The target is small ribosomal subunit protein uS8 from Syntrophus aciditrophicus: MGMTDPIADMLTRIRNANRVHFKSVDVVYSGVNVNIAKVLKKTGYIGGYDVKKDEKGHDVLKVYLKYPDSKRTIINDIQRVSKPGRRVYVKGDEIPKVLNGYGVAIISTSKGVITDKEAREKSVGGEVLCKVW

The starting binder is a 93-residue minibinder: SKKTLEEIIELYKIFLEGAPPEKLDKYGAKFLGISEEEYKNYVDNGLAEELYEMVYKRFKKHLNKKGEMSLEKFEEIIFKVREEVEEEEKKEQ

Predicted complex (target, then binder):
């Protein structure tokens, strides 16, 4: 298997680790994946992230998950929106809310990888990478 | 090559992290030899750490006298888990 969607792979690994309450998860390093992690940290969905080397010297993005207690999760779900072969773009004046504002969409724009709220405030459109709630 | 229990546990975590989400609970349950419903009950009631202890005990049975097992043995175990889940899904069609 070749890696055809490093974003989708990262989101799957986060979702699975979150399901079983792992403290952290190693995901594919890429500039976009780091920028998504940055938004997740800023919005309070994860505890942090680091870039580390694996046993072979390749960069790995380590994401630290957080939980209110042993039963609950901070991330209830995280889903890929724009996919290779079926991209999803939105205009700056048509940015939808996630769960009426309780969730977050992460959007790749000319102003960076930012939240739907930030994109709306800046009136910039872009590619909707994923959504989290 | 030979791996310590800690290294094997890390490989197991990576296996679960990379699973198709709809098969995550099925794989975990199959490895532990419990029903998917039992597995989900552990997770949903905040007892994931108990599942982890059971995983630990399961791999300890495969260690040699030096406390190690081969990567090949680990890969055989995981392959069997995937196969058995796939076979069960075919029977449910």
């Amino acid at each position: 298997m070749g890696m055809t969607d490093p974003i989708a792979d990262m989101l799957t690994r986060i979702r699975n680790a979150n399901r079983v309450h792992f403290k952290s998860v190693d995901v594919v390093y890429s500039g976009v994946n780091v920028n998504i992690a940055k938004v997740l940290k800023k919005t309070g969905y994860i505890g942090g992230y680091d870039v580390k080397k694996d046993e072979k010297g390749h960069d790995v993005l380590k994401v630290y998950l957080k939980y209110p207690d042993s039963k609950r999760t901070i991330i209830n779900d995280i889903q890929r929106v724009s996919k290779p072969g079926r991209r999803v773009y939105v205009k700056g004046d048509e940015i939808p809310k996630v769960l009426n504002g309780y969730g977050v969409a992460i959007i790749s724009t000319s102003k960076g990888v930012i939240t739907d709220k930030e994109a709306r405030e800046k009136s910039v459109g872009g590619e909707v990478l994923c959504k989290v709630w | 090559s030979k791996k310590t229990l800690e290294e094997i546990i890390e490989l197991y975590k990576i296996f679960l992290e990379g699973a198709p989400p709809e098969k995550l609970d099925k794989y975990g349950a199959k490895f532990l030899g419990i029903s998917e419903e039992e597995y989900k009950n552990y997770v949903d009631n905040g007892l994931a750490e108990e599942l982890y202890e059971m995983v630990y005990k399961r791999f300890k049975k495969h260690l040699n006298k030096k406390g190690e097992m081969s990567l090949e043995k680990f890969e055989e175990i995981i392959f069997k888990v995937r196969e058995e889940v796939e076979e069960e899904e075919k029977k449910e069609q």

The site centres on a target helix bearing Thr12, Arg13, Asn16 and Arg19, followed by Phe22 in a loop and Val25 and Asp26 in a strand. From the binder, Lys13 and Glu17 of helix 1 and Tyr52 of helix 4 gather around target Phe22. Binder Leu24 and Val43 lie against target Arg19, which forms salt bridges with binder Asp25 and Asp44.

All structures and effects described here are computed, and none is measured experimentally. Each step is compared with the template, meaning the best design up to that point.

Variant K13I behaves in the predictions as a severely compromised binder. Binder Lys13 rests against target Phe22, whereas the isoleucine variant cannot be placed reliably on the target. A long, flexible side chain may follow the aromatic ring better than a short, branched one. The template keeps lysine.

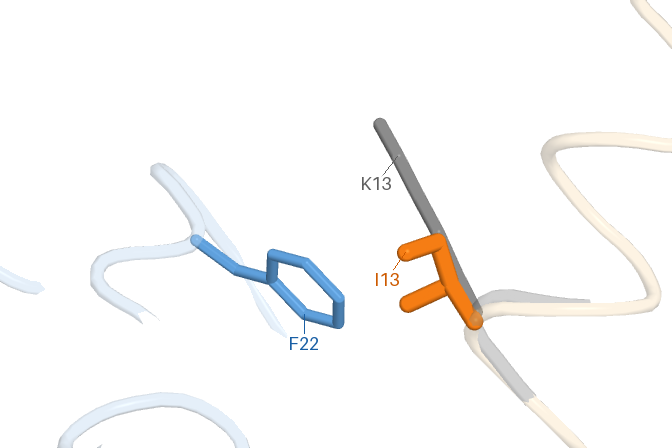
K13I is laid onto the earlier design's pose beside target Phe22, with the old side chain gray, the new one orange and the target blue. These views use one predicted model apiece and draw its polar contacts as dashes; only those that persist from model to model count as bonds in the text.

E17A seems to help predicted binding and enters the template. Binder Glu17 lies against target Arg13, Phe22 and Val25; alanine keeps the Arg13 contact and the backbone hydrogen bond to target Asn16. Binder Leu16 trades its own backbone bond to Asn16 for contact with Phe22, and binder Lys3 gains a salt bridge to target Glu55. Removing a large, charged group from a partly nonpolar patch probably lets helix 1 settle more comfortably.

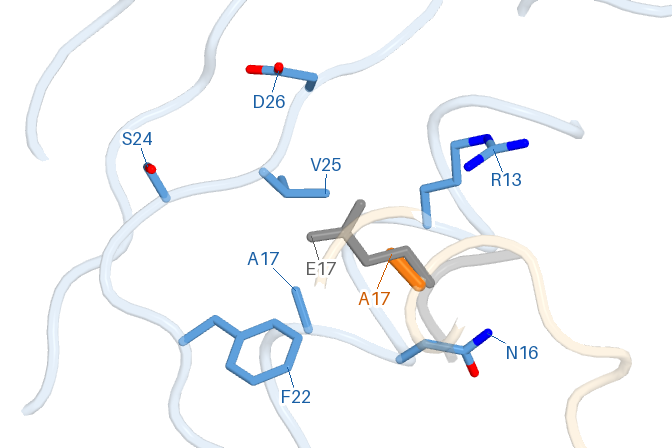
E17A is shown with target Arg13, Asn16, Phe22 and Val25.

Y52M, within helix 4 of the binder, favors modelled binding and is carried forward. Tyrosine sits against target Phe22, while methionine only grazes it at this stage. A flexible nonpolar chain may be easier to accommodate than a rigid ring, though the contacts alone do not explain the gain.

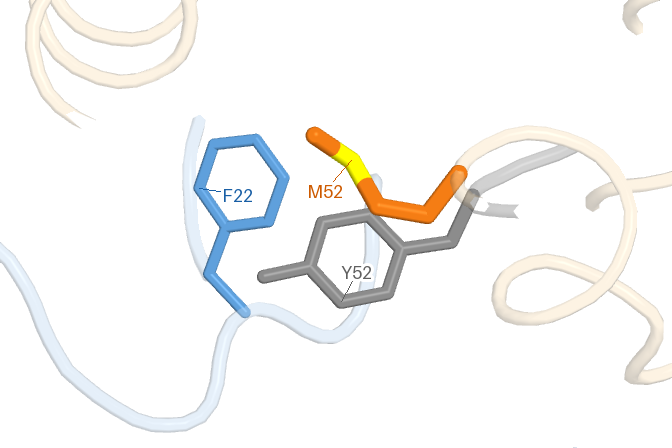
Y52M is shown beside target Phe22.

I14N appears to improve computed binding and joins the template. Binder Ile14 brushes target Arg13, and asparagine brushes both Arg13 and Asp26. A polar amide plausibly suits these charged neighbours better than a hydrocarbon does. The gain comes even though binder Glu10 lies near the like charge of target Asp26.

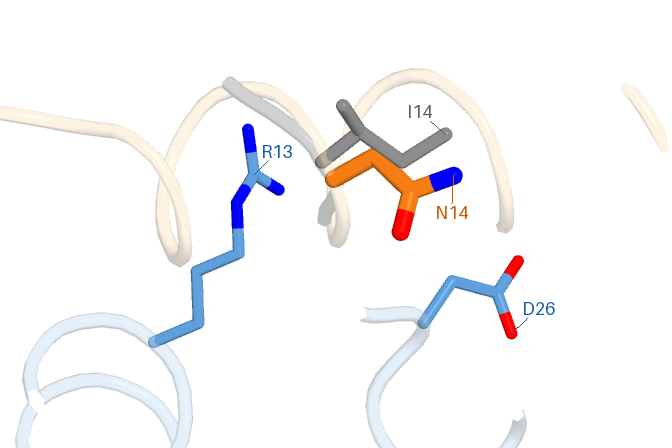
I14N is shown with target Arg13 and Asp26.

Should Y56K be adopted, the target is expected to be held about equally tightly. Neither tyrosine nor lysine at this helix 4 position makes a lasting contact with the target, which probably explains the indifference. The template is unchanged.

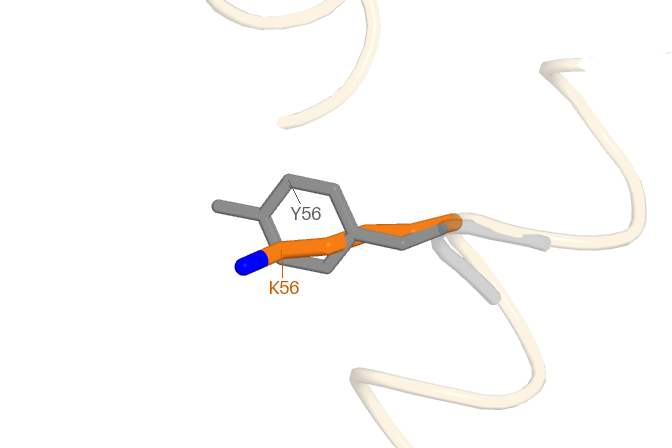
Y56K is shown with no target residue close enough to draw.

Variant K13W+A19T is predicted to be a far poorer binder and is set aside. Tryptophan still meets target Phe22, threonine retains the backbone hydrogen bond to target Asn16, and binder Asn14 even gains hydrogen bonds to target Asp26. These contacts do not account for the loss, and neither substitution can be blamed separately.

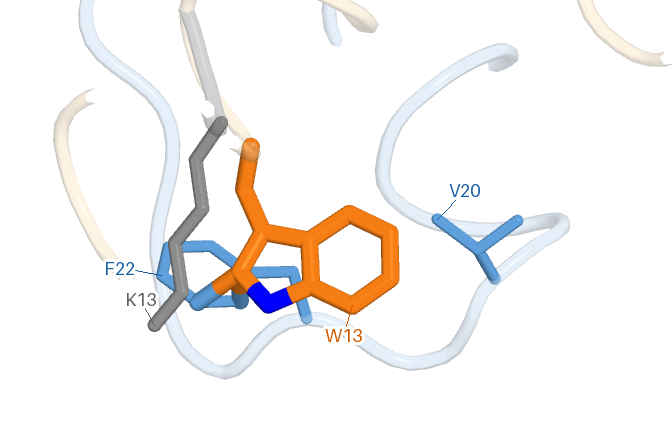
K13W is shown with target Val20 and Phe22.

A17L seems to hurt binding in the model. Leucine keeps the backbone bond to target Asn16 and presses against the target's Asn16, Ala17, Phe22 and Val25, but gives up alanine's contact with target Arg13. Touching more residues need not mean fitting better: like the original glutamate, leucine may be too large here. Alanine stays.

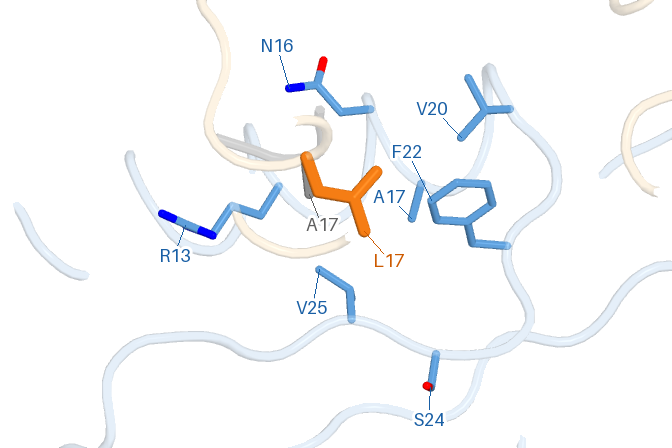
A17L is shown among target Arg13, Asn16, Ala17, Phe22 and Val25.

A17F, at the same point in the binding region, strongly disfavors predicted binding and is dropped. Where alanine fits against target Arg13 and Asn16, phenylalanine leaves the binder without a dependable bound arrangement. With glutamate, leucine and phenylalanine all trailing alanine, limited space is the likely explanation.

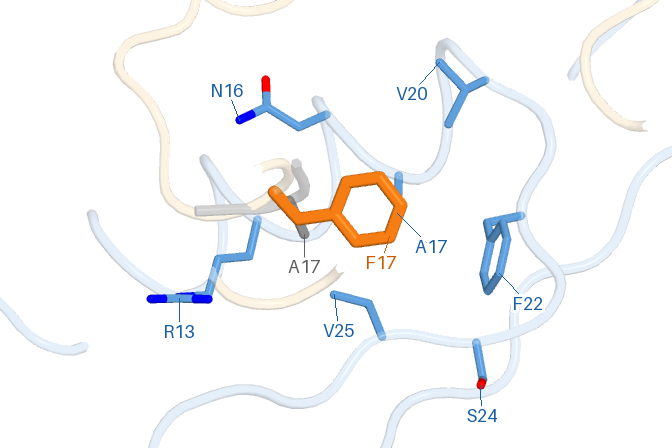
A17F is shown with target Arg13, Asn16, Val20, Phe22 and Val25.

L24S appears to impair computed binding greatly. Binder Leu24 in helix 2 covers target Asn16 and Arg19, whereas serine scarcely reaches Asn16. Even polar residues offer carbon atoms to pack against, and serine is probably too short and polar to use them. The template retains leucine.

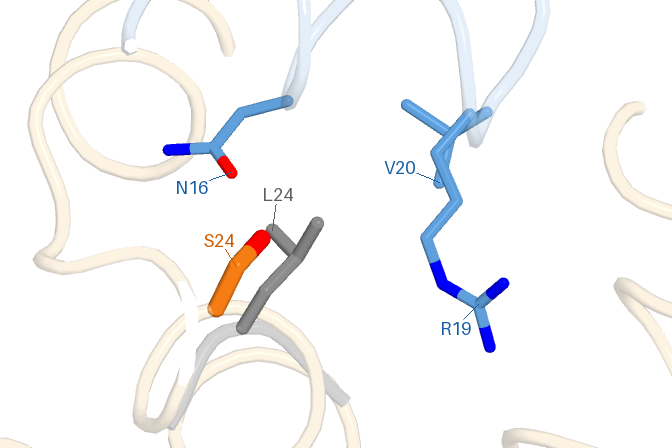
L24S is shown with target Asn16, Arg19 and Val20.

Should V43F be adopted, the target is predicted to be held more weakly, so valine remains. Phenylalanine preserves valine's contact with target Arg19 and adds target Val20, while binder Ala48 meets target His21. However, the salt bridge from binder Asp44 to Arg19 disappears. The larger ring may disturb a charge pair worth more than the added packing.

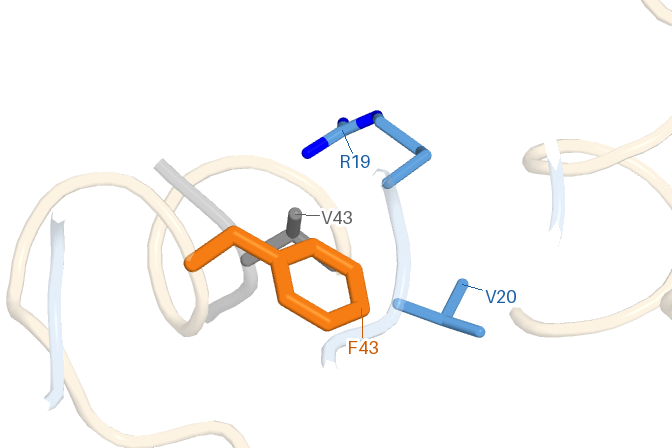
V43F is shown beside target Arg19 and Val20.

Variant G18Q+A19Y behaves computationally as a much weaker binder and is not kept. In the template, Gly18 lightly touches target Arg13 and Asn16, and Ala19 makes a backbone hydrogen bond to Asn16. The variant has no trustworthy placement on the target. Added bulk where helix 1 ends may block close approach, although the effects of the two substitutions cannot be separated.

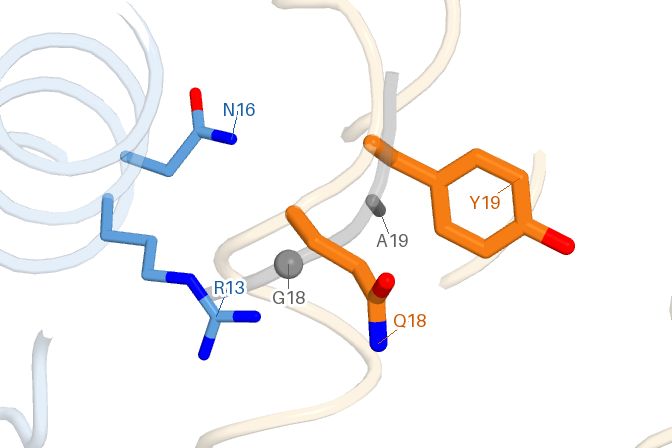
G18Q+A19Y is shown with target Arg13 and Asn16.

K40A seems not to matter for predicted binding, and the template stays as it is. Lysine and alanine at this helix 3 position both merely skim target Arg19, suggesting that neither length nor charge contributes much here.

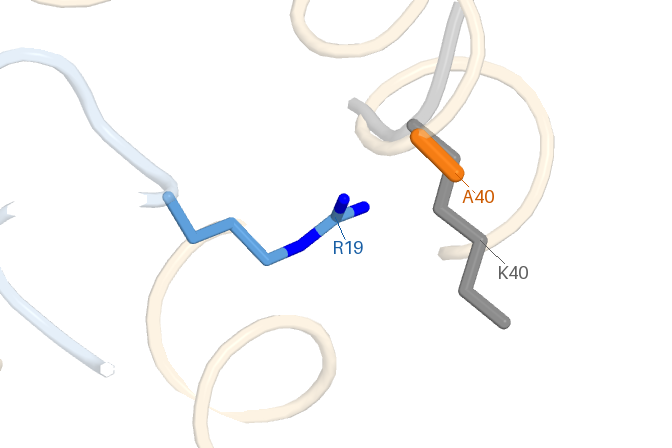
K40A is shown near target Arg19.

L24N, within the binding face of helix 2, heavily disfavors modelled binding and is discarded. Asparagine replaces leucine's packing against target Asn16 and Arg19 with a faint touch on Asn16, and binder Asp44 loses its salt bridge to Arg19. A new hydrogen bond from binder Asn14 to target Asp26 does not compensate. Since asparagine is closer to leucine in size than serine is, nonpolar character seems to matter as well as reach.

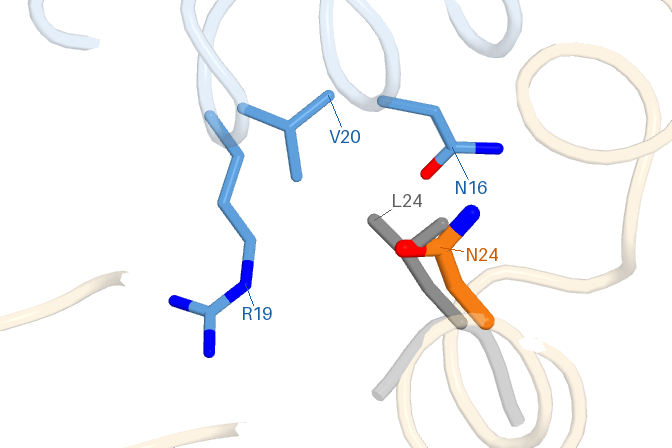
L24N is shown with target Asn16, Arg19 and Val20.

G18W appears to impair predicted binding severely. Glycine has only glancing contact with target Arg13 and Asn16. Tryptophan lies along Arg13, makes a backbone hydrogen bond to it and bonds to the backbone of target Asp26, but binder Ala17 loses its own Arg13 contact. The indole may wedge the end of the helix out of position, and glycine is retained.

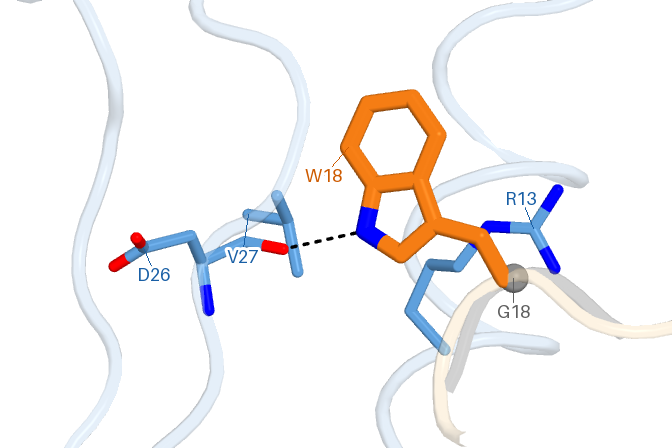
G18W is shown with target Arg13, Asp26 and Val27.

Should D44K be adopted, a looser hold on the target is expected. Binder Asp44 pairs with target Arg19, whereas lysine abandons that salt bridge and just reaches target Lys71. Binder Asn14 gains a hydrogen bond to target Asp26, but a positive charge in these basic surroundings probably costs more. The template keeps aspartate.

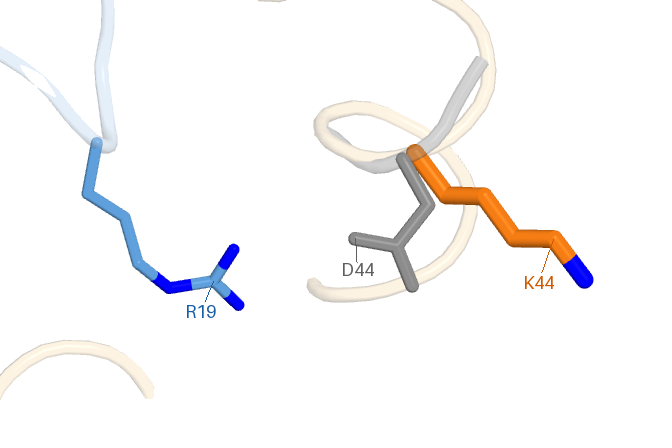
D44K is shown beside target Arg19.

Variant N14R+F79K behaves as an improved binder in the predictions and becomes the template. Binder Asn14 only brushes target Arg13 and Asp26. Arginine makes a backbone hydrogen bond to Arg13, lies against Asp26 and forms salt bridges with target Asp26 and Glu55. Binder position 79, in helix 5, has no stable target contact before or after. Charge pairing by Arg14 is therefore a plausible explanation, but neither substitution is tested alone.

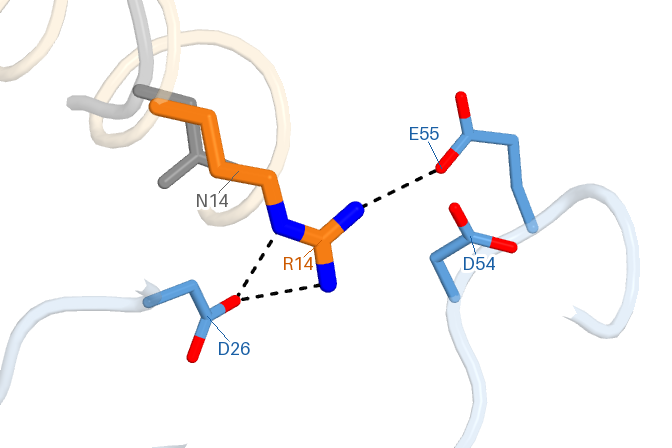
N14R is shown with target Asp26, Asp54 and Glu55.

The best design overall carries E17A+Y52M+I14R+F79K relative to the start. Its interface is modelled with confidence, and it is predicted to bind far better than the starting binder.

Its sequence is: SKKTLEEIIELYKRFLAGAPPEKLDKYGAKFLGISEEEYKNYVDNGLAEELMEMVYKRFKKHLNKKGEMSLEKFEEIIKKVREEVEEEEKKEQ

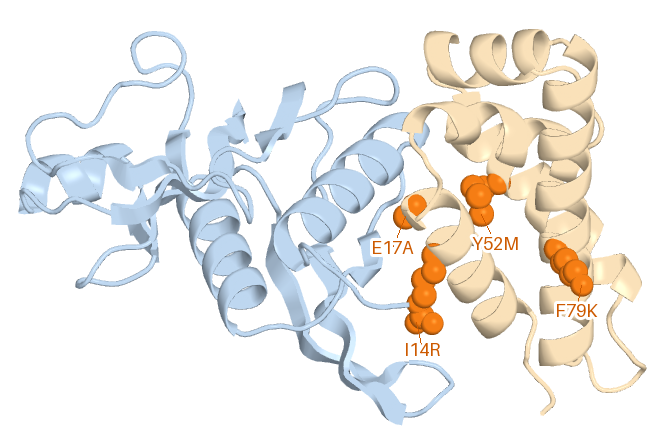
The final complex is shown with the target pale blue, the binder pale orange and side chains that differ from the start as orange spheres.

The predictions favor a binder that surrounds target Arg19 with nonpolar packing and negative charge. On the binder, this means leucine at 24, compact valine at 43 and aspartate at 44, supported by Asp25, which is never varied. Around target Phe22, they favor the flexible chains of binder Lys13 and Met52, with Leu16 alongside. Facing target Asp26 and Glu55, binder position 14 does better with a polar residue, and the best design has arginine there.

Near target Arg13 and Asn16, the predictions favor small side chains: binder Ala17, Gly18 and perhaps Ala19, with the alanines making backbone hydrogen bonds to Asn16. The changes to avoid in the binder are bulk at 17, 18 or 43, isoleucine at 13, a small polar residue at 24 and a positive charge at 44.